# Mutations at the interface between a nanobody and an acylphosphatase

Target, an acylphosphatase from Alphaproteobacteria: MVEDRIARRITVIGKVQGVWFRAWTIEQATAIGGIDGWVRNRMDGSVEALAAGPADKVEALIAKLHEGSPASRVDRVEVEDTPGIVGPGFVQKPTV

Starting binder, a nanobody (VHH): EVQLVESGGGLVQAGGSLRLSCVASGITVEDSLLAWYRQPPGNERDWVATIIRKYTVYADSVKGRFTVSRDNAKNTLYLQMNSLEPEDTATYYCWDSYNKIWGQGTLVTVSS

Here is the predicted structure of the unmutated complex.
């Protein structure tokens, strides 16, 4: 039997670039464990992440993203289902 | 159609308590990713607390004073606010991250 595995695309809107948000997100995902995916800046000023793994762990990360890095100010978090094809590990991707 | 309707705001003296409600329709609060935000007068909207299944997370400024909870039978999210300070004055909003819907907000004014 396979654990419930989900994948989510997350968009974080606010003062979220230039505030170590991506590095902080990687730290949170690593601390929770079992999450594959990535985080990146977007040119519109938002931070985008894709997180895949056991539902409990992905949901824990999404909750942390509302808090954001210490210097950030998160205005809102948007979440979408996604096919979520990612390799192992949680990494930073280039800005798009 | 998803709707979130906040209530319970009002005028309260510093040190007082209020409980806010967010009544939901079109979703089940038990299964939802919901958050409380607040917008102080003349300022940007700040995150307050998030609930997703059994996880709760609070902003540092409200830890120990605010508690989020659910009543699944009433499909309602609550924010219990204790030890209120003038800095807690804001319009409080309920947010659904999946449907990207805000409630209309409820105003809390804390007088010194």
């Amino acid at each position: 039997m396979v654990e419930d595995r989900i994948a989510r695309r997350i968009t974080v809107i606010g003062k979220v670039q230039g505030v170590w948000f991506r590095a902080w997100t990687i730290e949170q995902a690593t601390a929770i464990g079992g999450i594959d995916g990535w985080v990146r800046n977007r040119m519109d000023g938002s931070v985008e992440a894709l997180a895949a793994g056991p539902a409990d762990k992905v949901e824990a990360l999404i909750a942390k993203l509302h808090e954001g890095s210490p210097a950030s100010r998160v205005d809102r978090v948007e979440v979408e289902d996604t096919p979520g094809i990612v390799g192992p590990g949680f990494v930073q991707k280039p800005t798009v | 159609e998803v709707q979130l309707v906040e209530s319970g705001g009002g005028l309260v003296q510093a040190g007082g308590s209020l409980r806010l409600s967010c009544v939901a329709s079109g979703i089940t609060v038990e299964d939802s990713l919901l958050a409380w935000y607040r917008q102080p007068p003349g300022n940007e909207r700040d995150w307050v607390a998030t609930i997703i299944r059994k996880y709760t997370v609070y902003a540092d400024s409200v830890k120990g004073r605010f508690t989020v909870s659910r009543d699944n039978a009433k499909n309602t999210l609550y924010l219990q606010m204790n030890s209120l300070e003038p800095e807690d004055t804001a319009t409080y909003y309920c947010w659904d991250s999946y449907n990207k819907i805000w409630g209309q907000g409820t105003l809390v004014t804390v007088s010194s």

The target site combined a helical surface, from D56 to E67, with strand residues R8 and R73 to D81. The binder's CDR2 loop lay against the helix, CDR3 ran along the strand at V77 to V79, and L33 of CDR1 reached between them. Numbering is sequential along each chain and follows no antibody scheme.

All structures and binding outcomes here are computed predictions, not measurements. Each trial was made on, and compared with, the best design so far, called the baseline.

## The loops across the helix and strand

Trial 1 combined I52L in CDR2 with S97V in CDR3. Binder I52 had rested against target E59, while S97 had hydrogen-bonded to the backbone of target V77 and V79. The pair was predicted to impair binding severely. No reliable pose emerged, and neither mutation could be singled out.

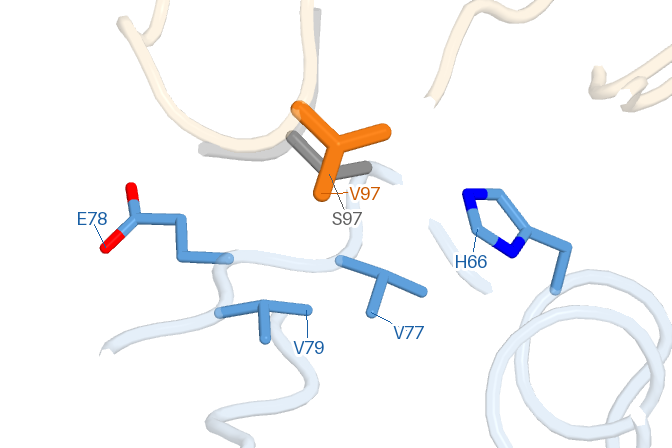
S97V is shown near target H66, V77, E78 and V79, with the old side chain gray, the new one orange and target residues blue. Dashes in these pictures mark polar contacts in a single prediction; the text counts only contacts that most of the models share.

Trial 2 paired L33A with K100Q. Binder L33 had touched target I62 and V79, and K100 in CDR3 had lain against target E78 and formed a salt bridge with E80. The calculation strongly disfavored the variant and left its placement uncertain. Lost hydrophobic contact, lost charge pairing or both could have been responsible.

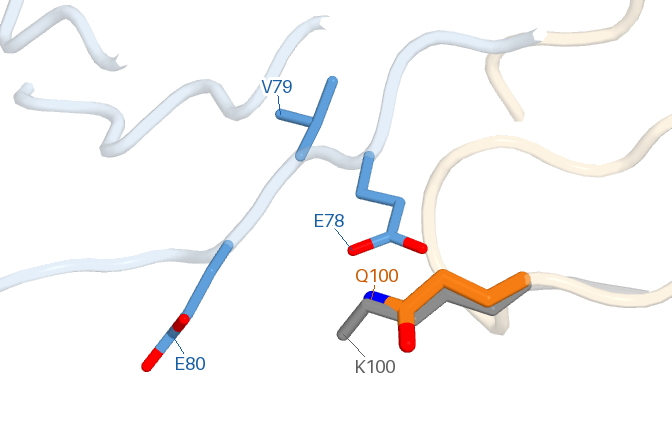
K100Q is shown beside target E78, V79 and E80.

Trial 3 made R53F in CDR2, where the arginine had packed against target E59 and formed a salt bridge with it. The mutation was predicted to impair binding. The pose was unresolved, but phenylalanine cannot pair with a carboxylate, which suggested that the positive charge mattered.

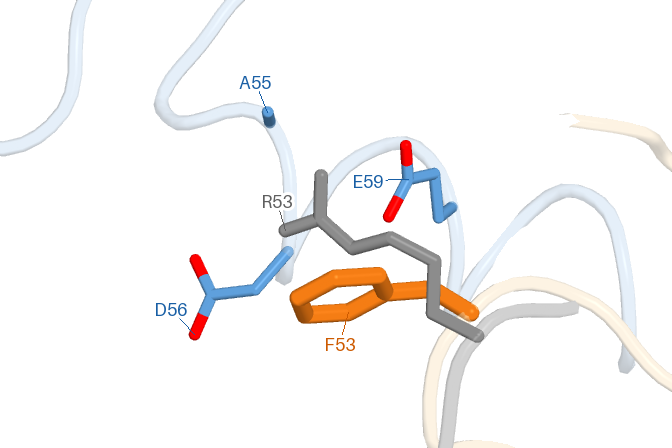
R53F is shown with target A55, D56 and E59.

Trial 4 introduced S97I alone, replacing the serine that bonded to the target strand at V77 and V79. Predicted binding was greatly impaired, with no dependable pose. Isoleucine lacks the hydroxyl that reached the V77 backbone, and its branched bulk may also have crowded the strand.

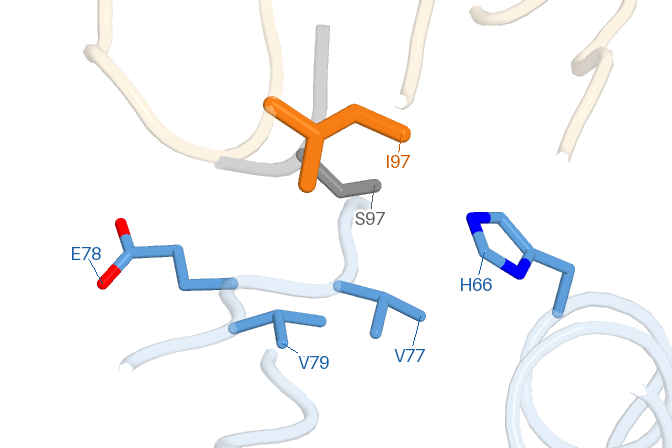
S97I is shown with target H66, V77, E78 and V79.

Trial 5 made Y55K in CDR2. The tyrosine had contacted target D56 and A60 and hydrogen-bonded to the D56 backbone. The change was heavily disfavored by the calculation, and the binder could not be placed reliably. A flexible lysine was apparently a poor substitute for the ring, despite the acidic surroundings.

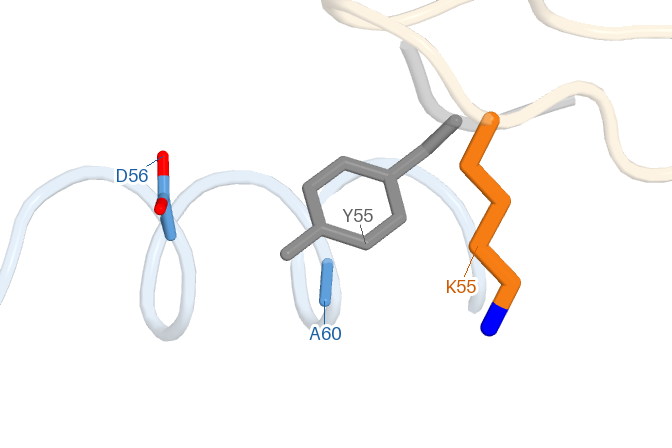
Y55K is laid onto the earlier design's pose, beside target D56 and A60.

Trial 6 combined S97V and K100Q, altering the CDR3 residues that met target V77 and V79, and E78 and E80, respectively. Together they were predicted to impair binding sharply. No clear pose resulted. The resemblance to S97I made the loss of serine a plausible cause, although the mutations were not separated.

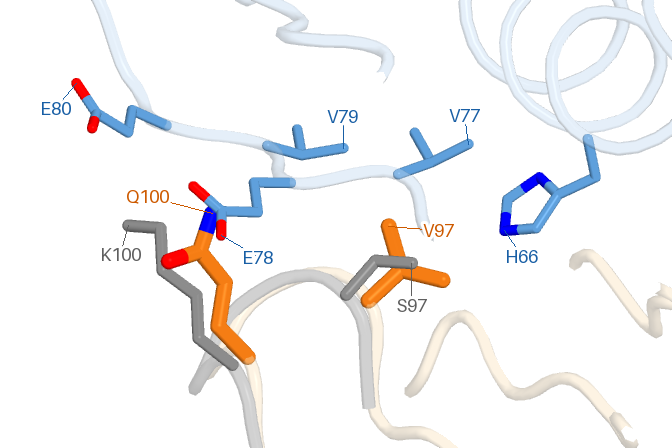
S97V and K100Q are laid onto the earlier design's pose, with target H66 and V77 to E80.

## The end of the strand and the middle of the site

Trial 7 made Y98R in CDR3, where the tyrosine had touched target R8 and V79 and hydrogen-bonded to R8. Predicted binding was essentially unchanged, and the mutation was not kept. The arginine formed a salt bridge with target D81 but also sat near the positive R8, so attraction may have offset repulsion and lost packing.

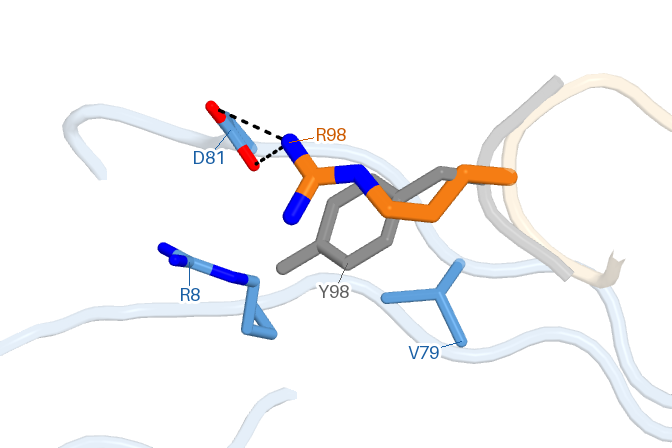
Y98R is shown among target R8, V79 and D81.

Trial 8 introduced T50R at a CDR2 position that had rested on target H66. The calculation disfavored it strongly and gave no trustworthy pose. Arginine was probably too long for this spot against the helix.

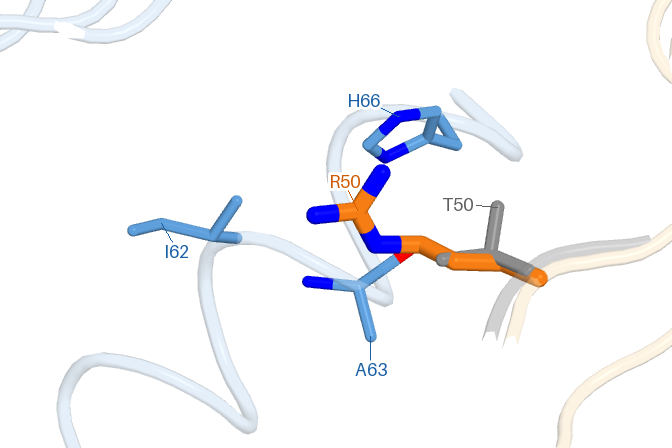
T50R is laid onto the earlier design's pose, near target I62, A63 and H66.

Trial 9 made T50V, replacing the same threonine opposite target H66. This was predicted to impair binding, though less than arginine, and the pose was again uncertain. Valine is about the size of threonine, so the result hinted that polarity mattered as well as size.

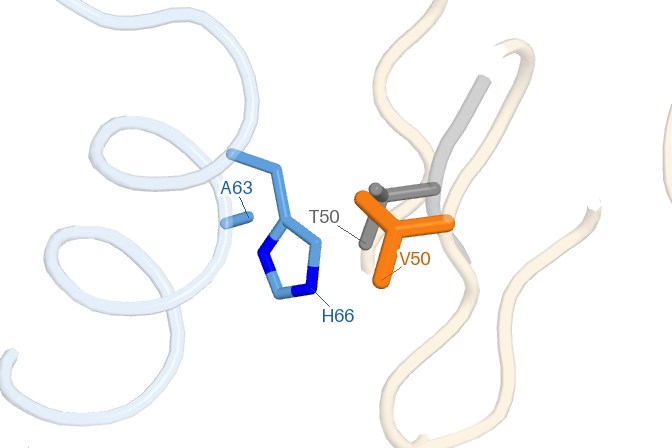
T50V is shown beside target A63 and H66.

## The charged strand face and the rim

Trial 10, still on the starting design, combined I52V with W95D. Binder I52 had contacted target E59, while W95 in CDR3 had covered target R76 and E78 and hydrogen-bonded to the V77 backbone. The pair was predicted to improve binding and became the baseline. V52 kept the E59 contact, D95 only grazed R76 and V77, and binder framework residue E44 gained contact with target R73. An acid near R76 may have helped, or smaller side chains may have let the binder settle, but neither mutation could be credited alone.

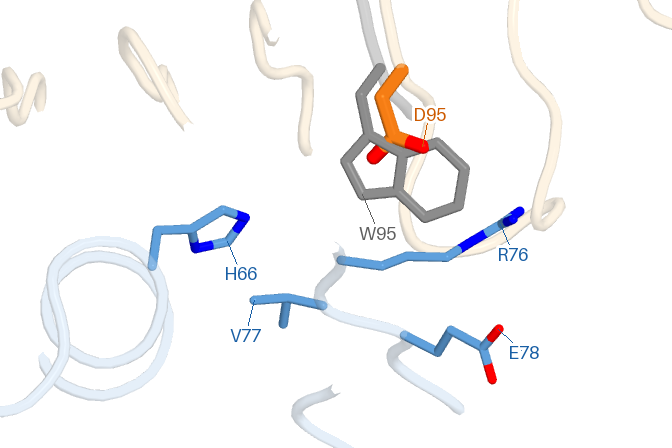
W95D is shown with target H66, R76, V77 and E78.

Trial 11 made D31N at a CDR1 position with no persistent target contact. The calculation was indifferent, and the baseline stood. The asparagine also made no lasting contact, which probably explained why removing the charge mattered little.

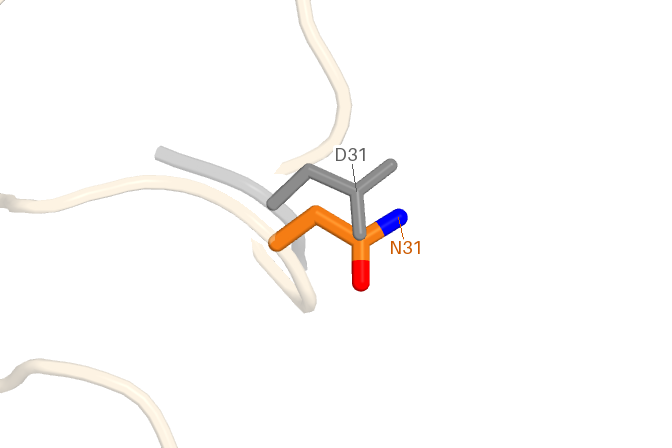
D31N is shown with no target residue close enough to be drawn.

Trial 12 introduced Y55H. In this baseline the tyrosine had lain against target D56 and A60. Histidine was favored by the calculation and carried forward. It hydrogen-bonded to both the backbone and side chain of target D56 and touched E59 and A60. Elsewhere, binder L33 gained contact with target V79, and binder V52 with target A63. Given the lysine result, a compact ring able to form hydrogen bonds seemed to suit this end of the helix.

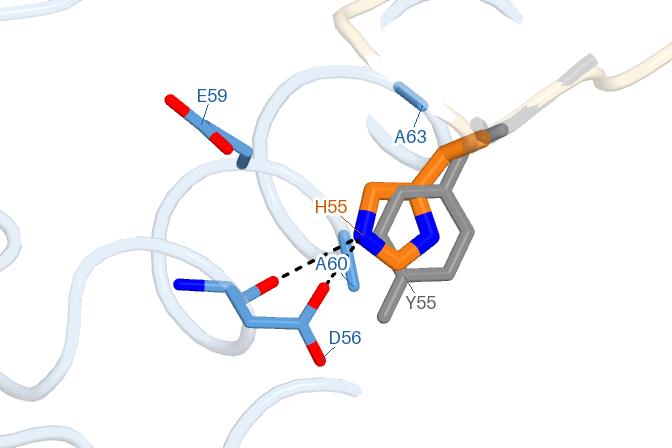
Y55H is shown with target D56, E59, A60 and A63.

## The hydrophobic patch and its flanks

Trial 13 made L33V, where the leucine had spanned target I62 and V79. The mutation was predicted to improve binding greatly and joined the baseline. Valine touched only I62, and a hydrogen bond from binder Y98 to target D81 was lost. These contacts did not explain the gain, although a shorter hydrophobic side chain may have fitted more easily.

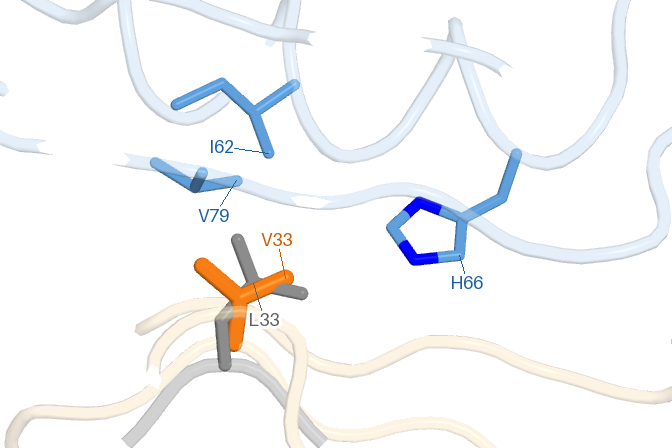
L33V is shown with target I62, H66 and V79.

Trial 14 combined T50S and V52F in CDR2. Binder T50 had contacted target A63 and H66, and V52 had contacted target E59 and A63. The calculation strongly disfavored the pair. S50 kept its contacts and added a hydrogen bond to the A63 backbone, while F52 lay on target D56 and E59. Binder V33 and A35 gained helix contacts, but R53 lost its packing and salt bridge with target E59, and H55 lost its bond to the D56 backbone. The bulky phenylalanine may have displaced these neighbors, though its effect was not isolated.

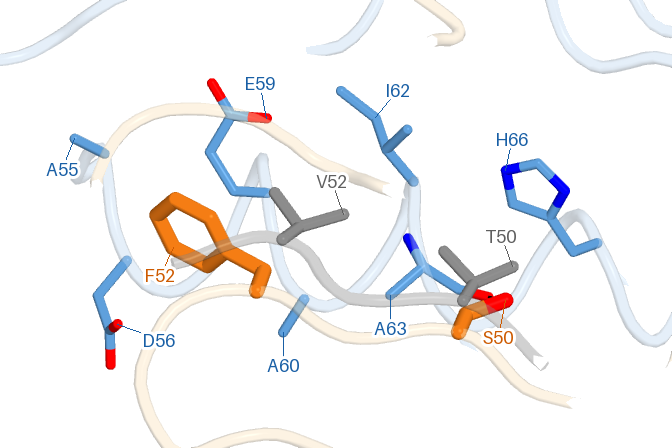
V52F and T50S are shown along target residues including D56, E59, A63 and H66.

Trial 15 made S97T. The serine had hydrogen-bonded to the backbone of target V77 and V79 and rested against V79. Predicted binding was severely impaired. Threonine touched V77, E78 and V79 and kept the backbone pairing with V79, but lost the bond to V77. Binder Y98 regained its bond to target D81, while V52 lost contact with target A63. The added methyl group probably kept the hydroxyl out of position, consistent with the other branched residues tried here.

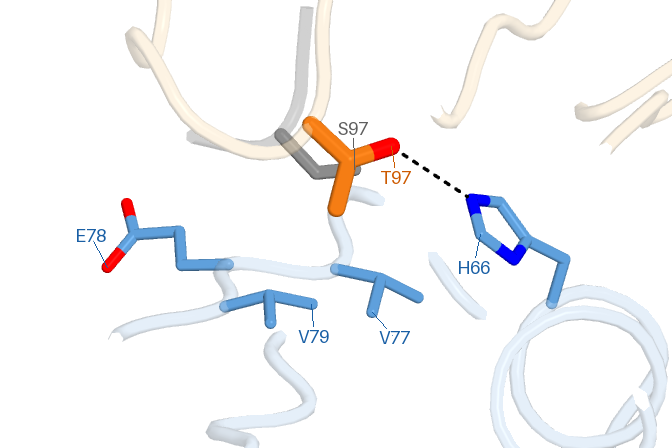
S97T is shown with target H66, V77, E78 and V79.

Trial 16 introduced K100Q alone. In this baseline the lysine had touched target E78 and hydrogen-bonded through its own backbone to target R76. Predicted binding stayed about level, and lysine was retained. Glutamine preserved only the E78 contact. This pointed toward L33A and S97V as the main liabilities in trials 2 and 6, although K100 had then held a salt bridge to target E80 that was absent here.

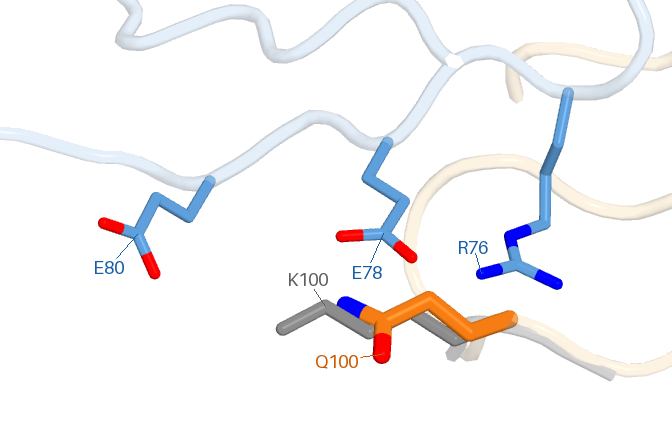
K100Q is shown beside target R76, E78 and E80.

Trial 17 made V33E, replacing the valine that touched target I62. The mutation was predicted to impair binding drastically. The binder adopted a different pose, in which E33 formed a salt bridge with target R22. The hydrophobic patch probably could not accommodate a buried charge.

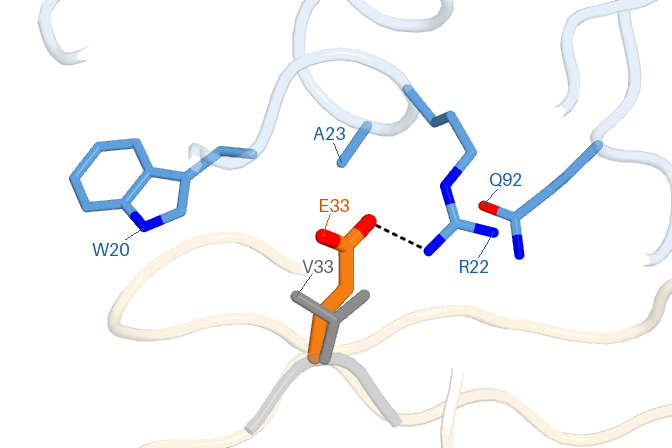
V33E is shown with the old binder laid onto the new pose, near target W20, R22, A23 and Q92.

## The whole interface

The best design came from trial 13 and carried L33V, I52V, Y55H and W95D. It was predicted to bind far better than the starting nanobody.

Final sequence: EVQLVESGGGLVQAGGSLRLSCVASGITVEDSVLAWYRQPPGNERDWVATIVRKHTVYADSVKGRFTVSRDNAKNTLYLQMNSLEPEDTATYYCDDSYNKIWGQGTLVTVSS

Its interface was modelled with confidence. Binder D95, which had only grazed the target when introduced, now formed a salt bridge with target R76, as did binder E44 with target R73. On the helix, binder R53 and K54 paired with target E59 and D56, respectively.

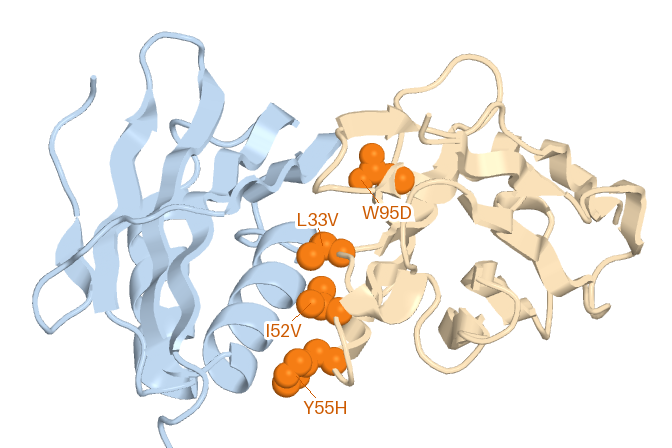
The final complex is shown with the target pale blue, the binder pale orange and side chains that differ from the start as orange spheres.

The predictions favored a binder with small side chains in the middle of the interface and complementary charges around it. Along the target strand, they favored serine at binder position 97, bonded to the backbone of V77 and V79. Against target I62, they preferred a compact hydrophobic valine at position 33. On the helix, they favored a small polar threonine at 50, a positive arginine at 53 and a hydrogen-bonding histidine at 55. Valine at 52 and aspartate at 95 were favored as a pair, while positions 31, 98 and 100 tolerated the single mutations tried.

The calculations argued against branched side chains at binder position 97, a negative charge at 33, arginine or valine at 50, phenylalanine at 53 and lysine at 55. Alanine at 33 and leucine or phenylalanine at 52 were also suspect, though each appeared only alongside another mutation.